# Side-chain requirements of a nanobody against a DUF2155 domain-containing protein

The starting design is a nanobody that sits across the β-strands of a DUF2155 domain-containing protein from Alphaproteobacteria, engaging it with all three complementarity-determining regions (CDRs). Every structure described here, like every gain, loss or neutral effect, is computed rather than measured.

Target sequence: MKRFALIAALLAATGATAQQKAQSGPGAMLRGLDKVSGQTVDVEMRNGQTLPVFGLDVALGDCRYPADNPTGDAFAYLTIWEKGRTDQLFDGWMIATSPALNALDHARYDVWVMRCITASGD

Starting nanobody: EVQLVESGGGLVQPGGSLRLSCAASGFTESFSLMGWFRQAPGQEREFVAAIFISGNLTDYSDSAEGRFTISRDNAKNTVYLQMNSLKPEDTGVYFCARDFLRDGPSGSTVWGQGTQVTVSS

Numbering runs sequentially along each chain and follows no antibody scheme. In CDR2, the backbones of N56 and T58 pair with the target strand spanning Q20 to A22, F52 and L57 gather around target F75, and D59 forms a salt bridge with target R64. CDR1 lies against target W93, I95 and N102, while CDR3 covers target Y77, D91 and W93. Each mutant is compared with the parent sequence, meaning the best design up to that point.

## 1. L101S

L101S comes out behind in the prediction. This CDR3 leucine rests against target Y77 and W93, whereas serine finds no lasting partner. A small polar group probably cannot replace the nonpolar cover that leucine gives these rings.

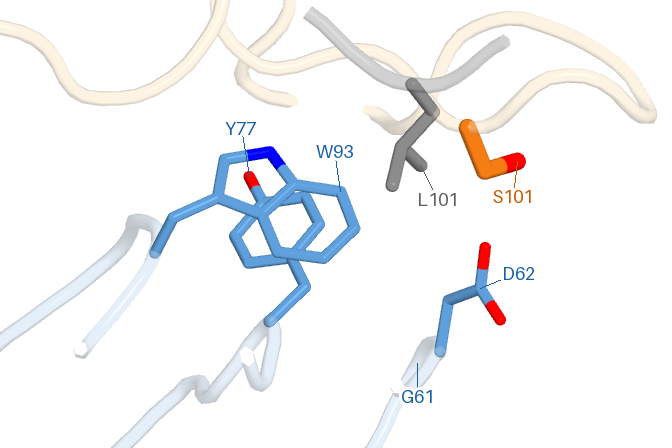
Binder L101S is shown with target G61, D62, Y77 and W93, the old side chain in gray, the new in orange and target residues in blue. Throughout, dashed lines are the polar contacts of just the one model drawn; a bond that most other predictions lack is treated as absent in the text.

## 2. S30I, S32N and F100V

Together, S30I, S32N and F100V fall behind the parent sequence. In CDR1, position 30 loses its backbone hydrogen bond to target N102, and position 32 leaves target I95 to graze N102. In CDR3, the backbone bond from position 100 to target W93 disappears. The cost cannot be assigned to any one mutation.

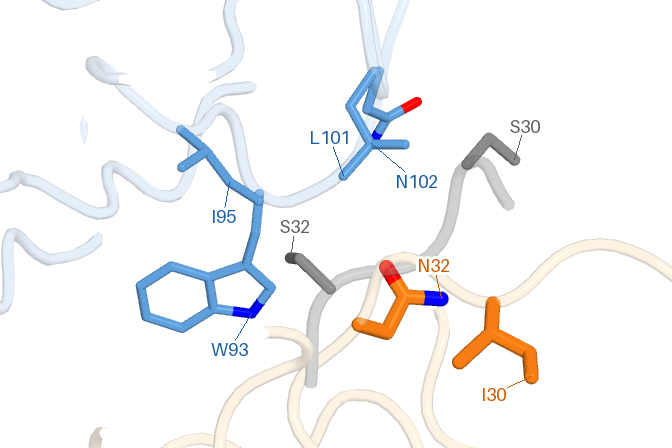
S32N and S30I appear with target W93, I95, L101 and N102.

## 3. S108M

The prediction places S108M behind. The CDR3 serine hydrogen-bonds to target Y77 and D91, while methionine only leans on D91. Binder L101 also loses contact with target W93, suggesting that the longer side chain displaces the loop.

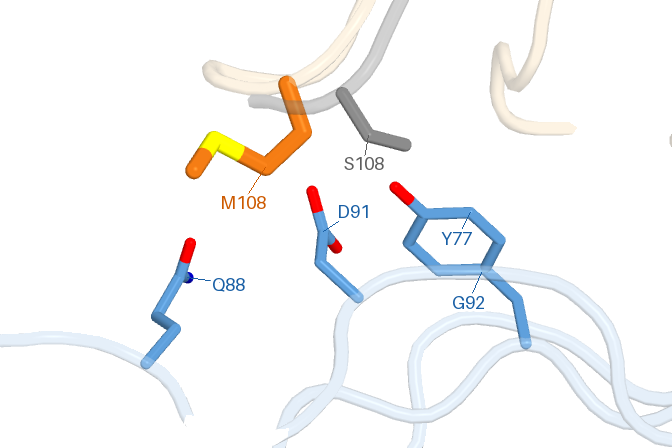
S108M is drawn beside target Y77, Q88, D91 and G92.

## 4. I53L

I53L comes out about level and is not retained. The CDR2 isoleucine just brushes target I95, and leucine settles against target L101 instead. This shift between nonpolar neighbours brings no evident advantage.

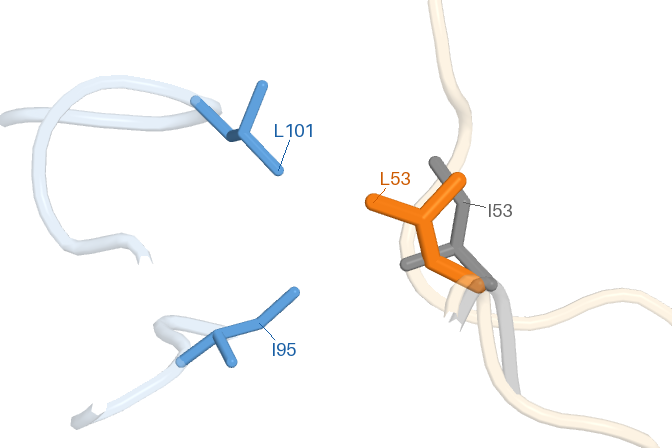
I53L is shown with target I95 and L101.

## 5. S106T

S106T comes out ahead in the prediction and enters the parent sequence. At this CDR3 position, both residues lie against target Y77 and hydrogen-bond to it, so the contacts do not explain the gain. Threonine's extra methyl group may improve the fit or steady the hydroxyl.

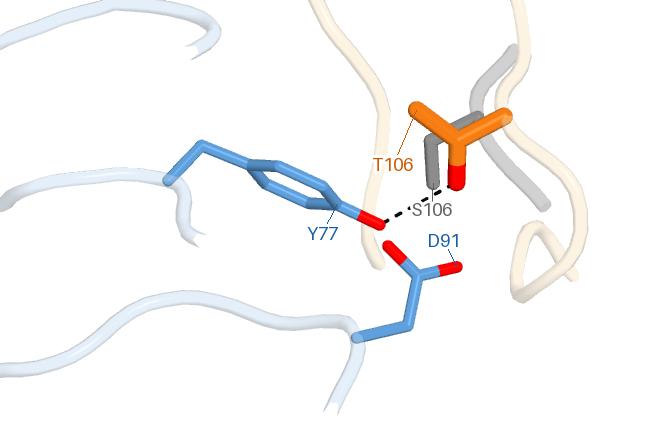
S106T appears alongside target Y77 and D91.

## 6. N56S, F100V and S108V

The mutant carrying N56S, F100V and S108V lands far behind. Position 56 keeps its backbone pairing with target Q20, but position 100 loses its hydrogen bond to target W93, and position 108 lets go of target D91. The salt bridge between binder D59 and target R64 also breaks. These losses point toward the CDR3 mutations, although neither is tested alone.

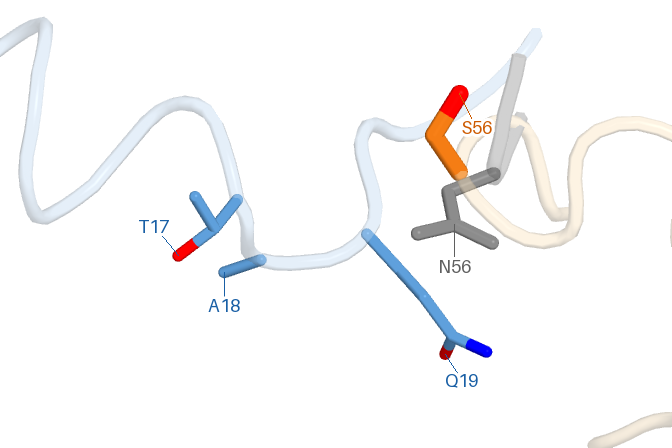
N56S is shown with target T17, A18 and Q19.

## 7. T58V

T58V leaves the prediction essentially unchanged, and the parent sequence stands. Valine preserves the contact with target Q19 and the backbone pairing with Q20 and A22. Threonine's additional hydrogen bond to the target Q20 backbone thus appears dispensable.

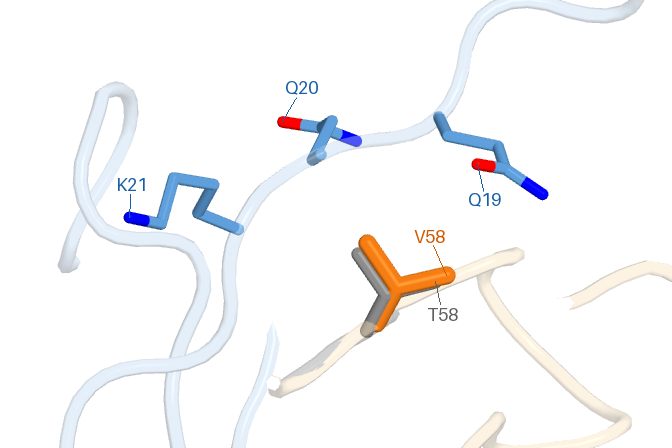
T58V is drawn with target Q19, Q20 and K21.

## 8. F31Y, N56Y and S108A

Combining F31Y, N56Y and S108A gives a roughly even result, and none is kept. Position 31 loses a faint contact with target L101, while Y56 retains the backbone pairing and adds packing against target Q20. Binder A108 still touches target D91 but no longer hydrogen-bonds to it. Small size may matter more than those bonds at position 108, unless another mutation compensates for their loss.

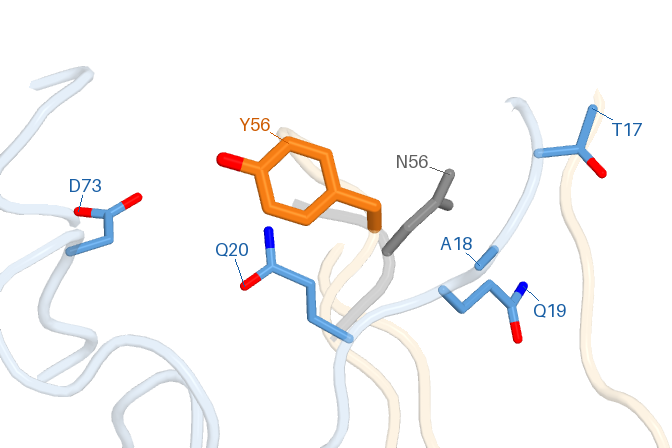
N56Y appears with target T17, A18, Q19, Q20 and D73.

## 9. L57W

With L57W, the design comes out far behind in the prediction. The CDR2 leucine nests among target Q20, K21, A22, Y65, P66 and F75. The mutant cannot be placed reliably on the target, so its contacts are unknown, but tryptophan is plausibly too large for this enclosed site.

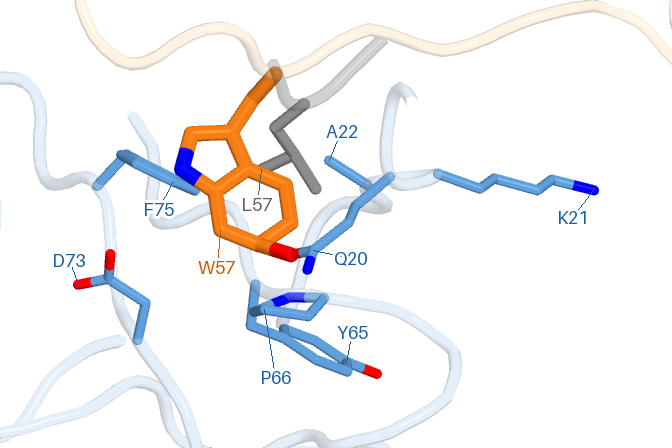
L57W is shown with target Q20, K21, A22, Y65, P66, D73 and F75.

## 10. F31R, L33V and T58V

F31R, L33V and T58V together move ahead, and all are carried forward. In CDR1, R31 lies against target L101, which phenylalanine only skims, and V33 maintains the contact with target W93. Binder V58 preserves the strand pairing, while binder S32 and F52 gain contacts with target W93 and A22, respectively. Since T58V alone is neutral, the CDR1 mutations probably contribute, though their effects cannot be separated.

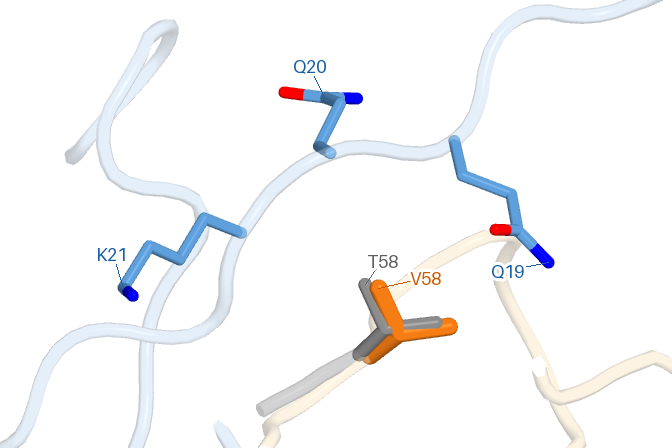
T58V is pictured beside target Q19, Q20 and K21.

## 11. S108L

S108L drops far behind the new parent sequence. Leucine touches target D91 without serine's hydrogen bonds, binder F100 loses its backbone bond to target W93, and binder F52 leaves target A22. As with methionine, a bulky nonpolar group beside the aspartate seems to disturb the wider interface.

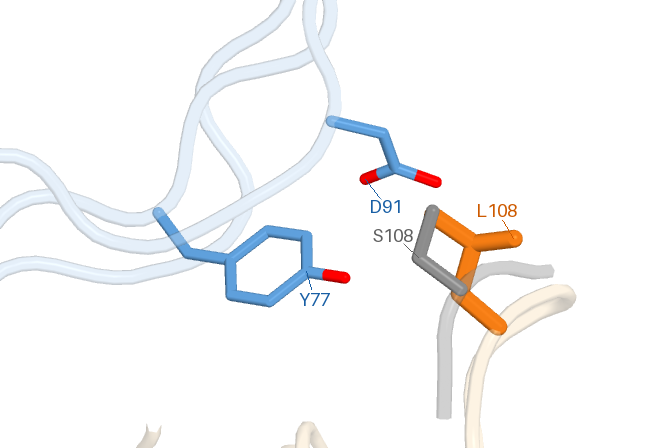
S108L is shown with target Y77 and D91.

## 12. R31F, V33D and R102G

The prediction puts the combination of R31F, V33D and R102G far behind. In the parent sequence, R31 meets target L101, V33 meets target W93, and R102 lies near the similarly charged target R64. No dependable arrangement emerges for the mutant. Placing a carboxylate against the tryptophan could outweigh any relief of charge repulsion, but the individual effects are unresolved.

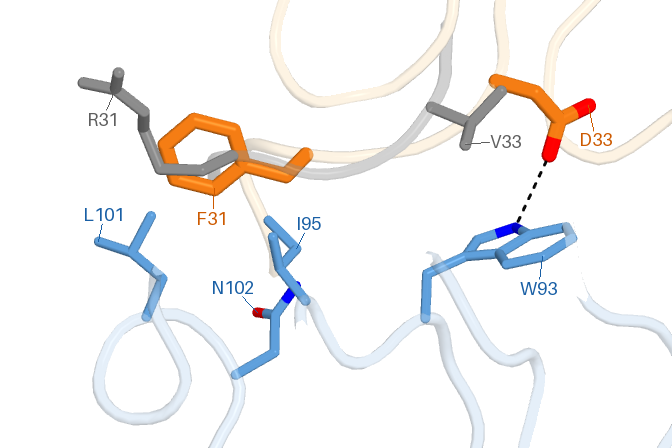
R31F and V33D appear with target W93, I95, L101 and N102.

## 13. T106S

The reversion T106S comes out behind. Serine keeps both the packing and the hydrogen bond with target Y77. Elsewhere, binder F52 loses target A22 and binder R31 gains a backbone bond to target N102. The local contacts again offer no explanation, but the preference for threonine holds in a second background.

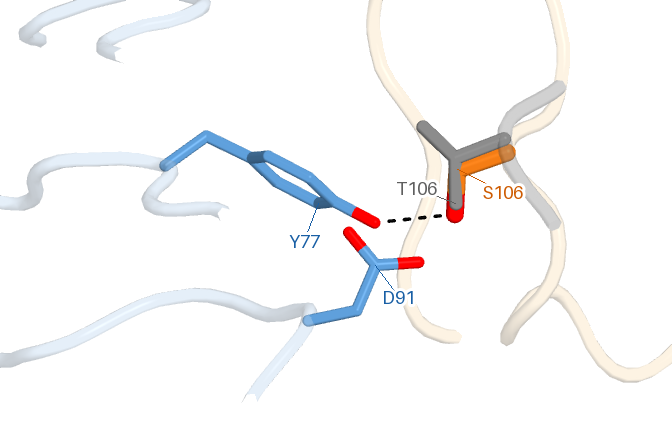
T106S is drawn beside target Y77 and D91.

## 14. D59E

D59E trails the parent sequence in the prediction. Either acid forms the salt bridge with target R64, so charge pairing does not account for the difference. Glutamate's longer, more flexible side chain may fit the gap less comfortably.

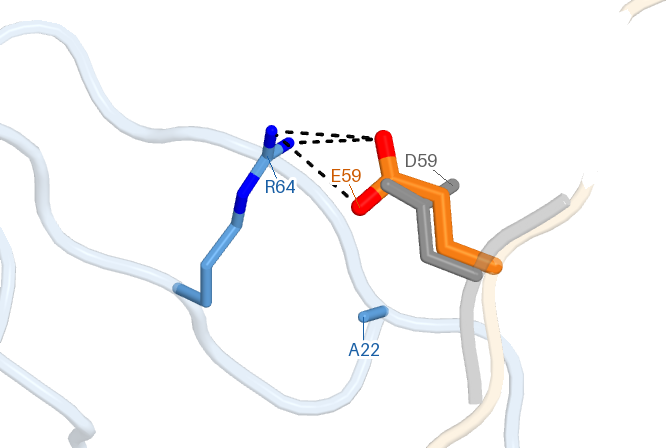
D59E is shown with target A22 and R64.

## 15. N56L

N56L finishes about even and is not adopted. Leucine gives up asparagine's contact with target Q19 but retains the backbone pairing with Q20, as serine and tyrosine do. An interaction made through the main chain would explain this tolerance.

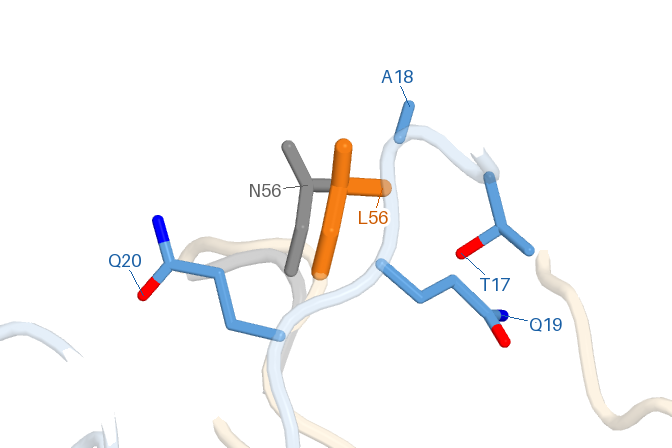
N56L appears with target T17, A18, Q19 and Q20.

## 16. I53P

The I53P mutant comes out ahead in the prediction and becomes the parent sequence. Isoleucine has no stable partner in this background, whereas proline fits against target F75 and I95. Binder R31 gains a backbone bond to target N102, and binder D99 meets target W93 as binder S32 leaves it. The compact ring may both suit the nonpolar patch and stiffen CDR2.

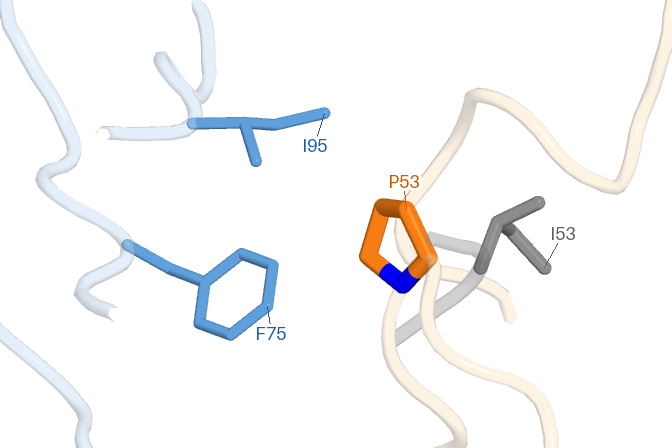
I53P is shown with target F75 and I95.

## 17. G107D

G107D is neither ahead nor behind, so glycine stays. This CDR3 position only grazes target D91, and aspartate adds an equally faint contact with Q88. Binder N56 and L57 lose contact with target T17 and A22, respectively, at no apparent cost. Position 107 probably lies too near the rim for its charge to matter much.

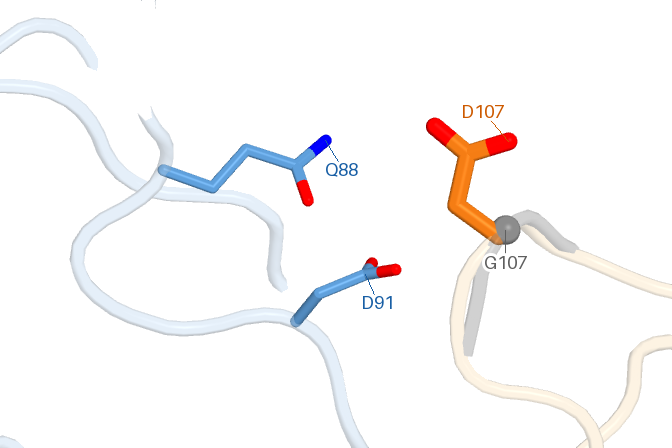
G107D is drawn with target Q88 and D91.

## 18. D99L

D99L comes out far behind in the prediction. The CDR3 aspartate rests on target W93, which leucine scarcely reaches. Binder F100 now contacts target Y77, while binder T106 loses its hold on that ring and binder L101 leaves target G61. This rearrangement suggests that aspartate helps to organize the loop.

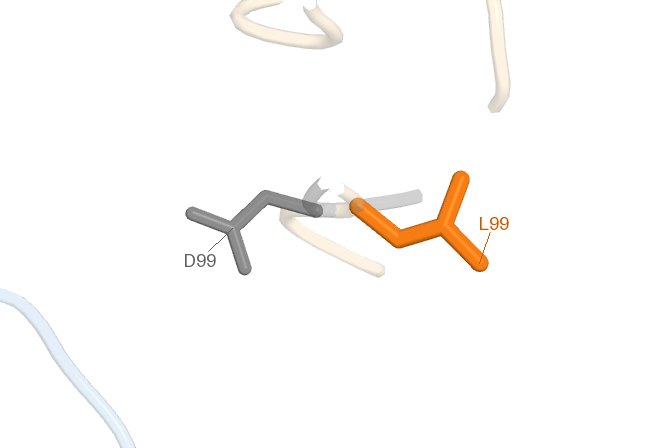
D99L is shown with the old binder superimposed on the new pose.

## The resulting design and the target's preferences

The best design is mutant 16, which carries F31R, L33V, I53P, T58V and S106T. It comes out far ahead of the starting design, with a confidently predicted interface.

Final nanobody: EVQLVESGGGLVQPGGSLRLSCAASGFTESRSVMGWFRQAPGQEREFVAAIFPSGNLVDYSDSAEGRFTISRDNAKNTVYLQMNSLKPEDTGVYFCARDFLRDGPTGSTVWGQGTQVTVSS

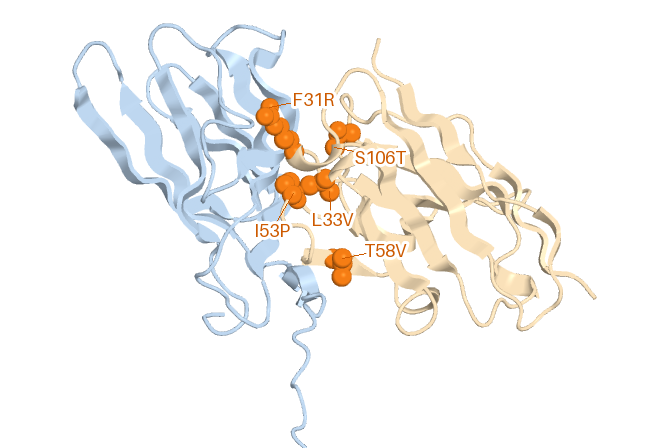
The final complex is shown with the target in pale blue, the binder in pale orange and side chains that differ from the start as orange spheres.

The predictions favor a binder that pairs its CDR2 backbone with target Q20 and A22 and covers target F75, Y77 and W93 with nonpolar groups. Binder positions 56 and 58, which supply the pairing, accept some variety. The cover comes from F52, proline at 53, leucines at 57 and 101, and an aliphatic residue at 33, where valine is favored in combination with R31 and V58. Among the polar contacts, the predictions prefer aspartate at 59 opposite target R64, threonine at 106 against target Y77, and a small residue such as serine at 108 beside target D91. They also support keeping binder D99 and F100 next to target W93.

The changes predicted to weaken binding, and so best avoided, are tryptophan at 57, bulky nonpolar residues at 108, serine at 101 and leucine at 99, along with the conservative replacements of glutamate at 59 and serine at 106. Aspartate at 33 and valine at 100 also warrant caution, although they appear only alongside other mutations.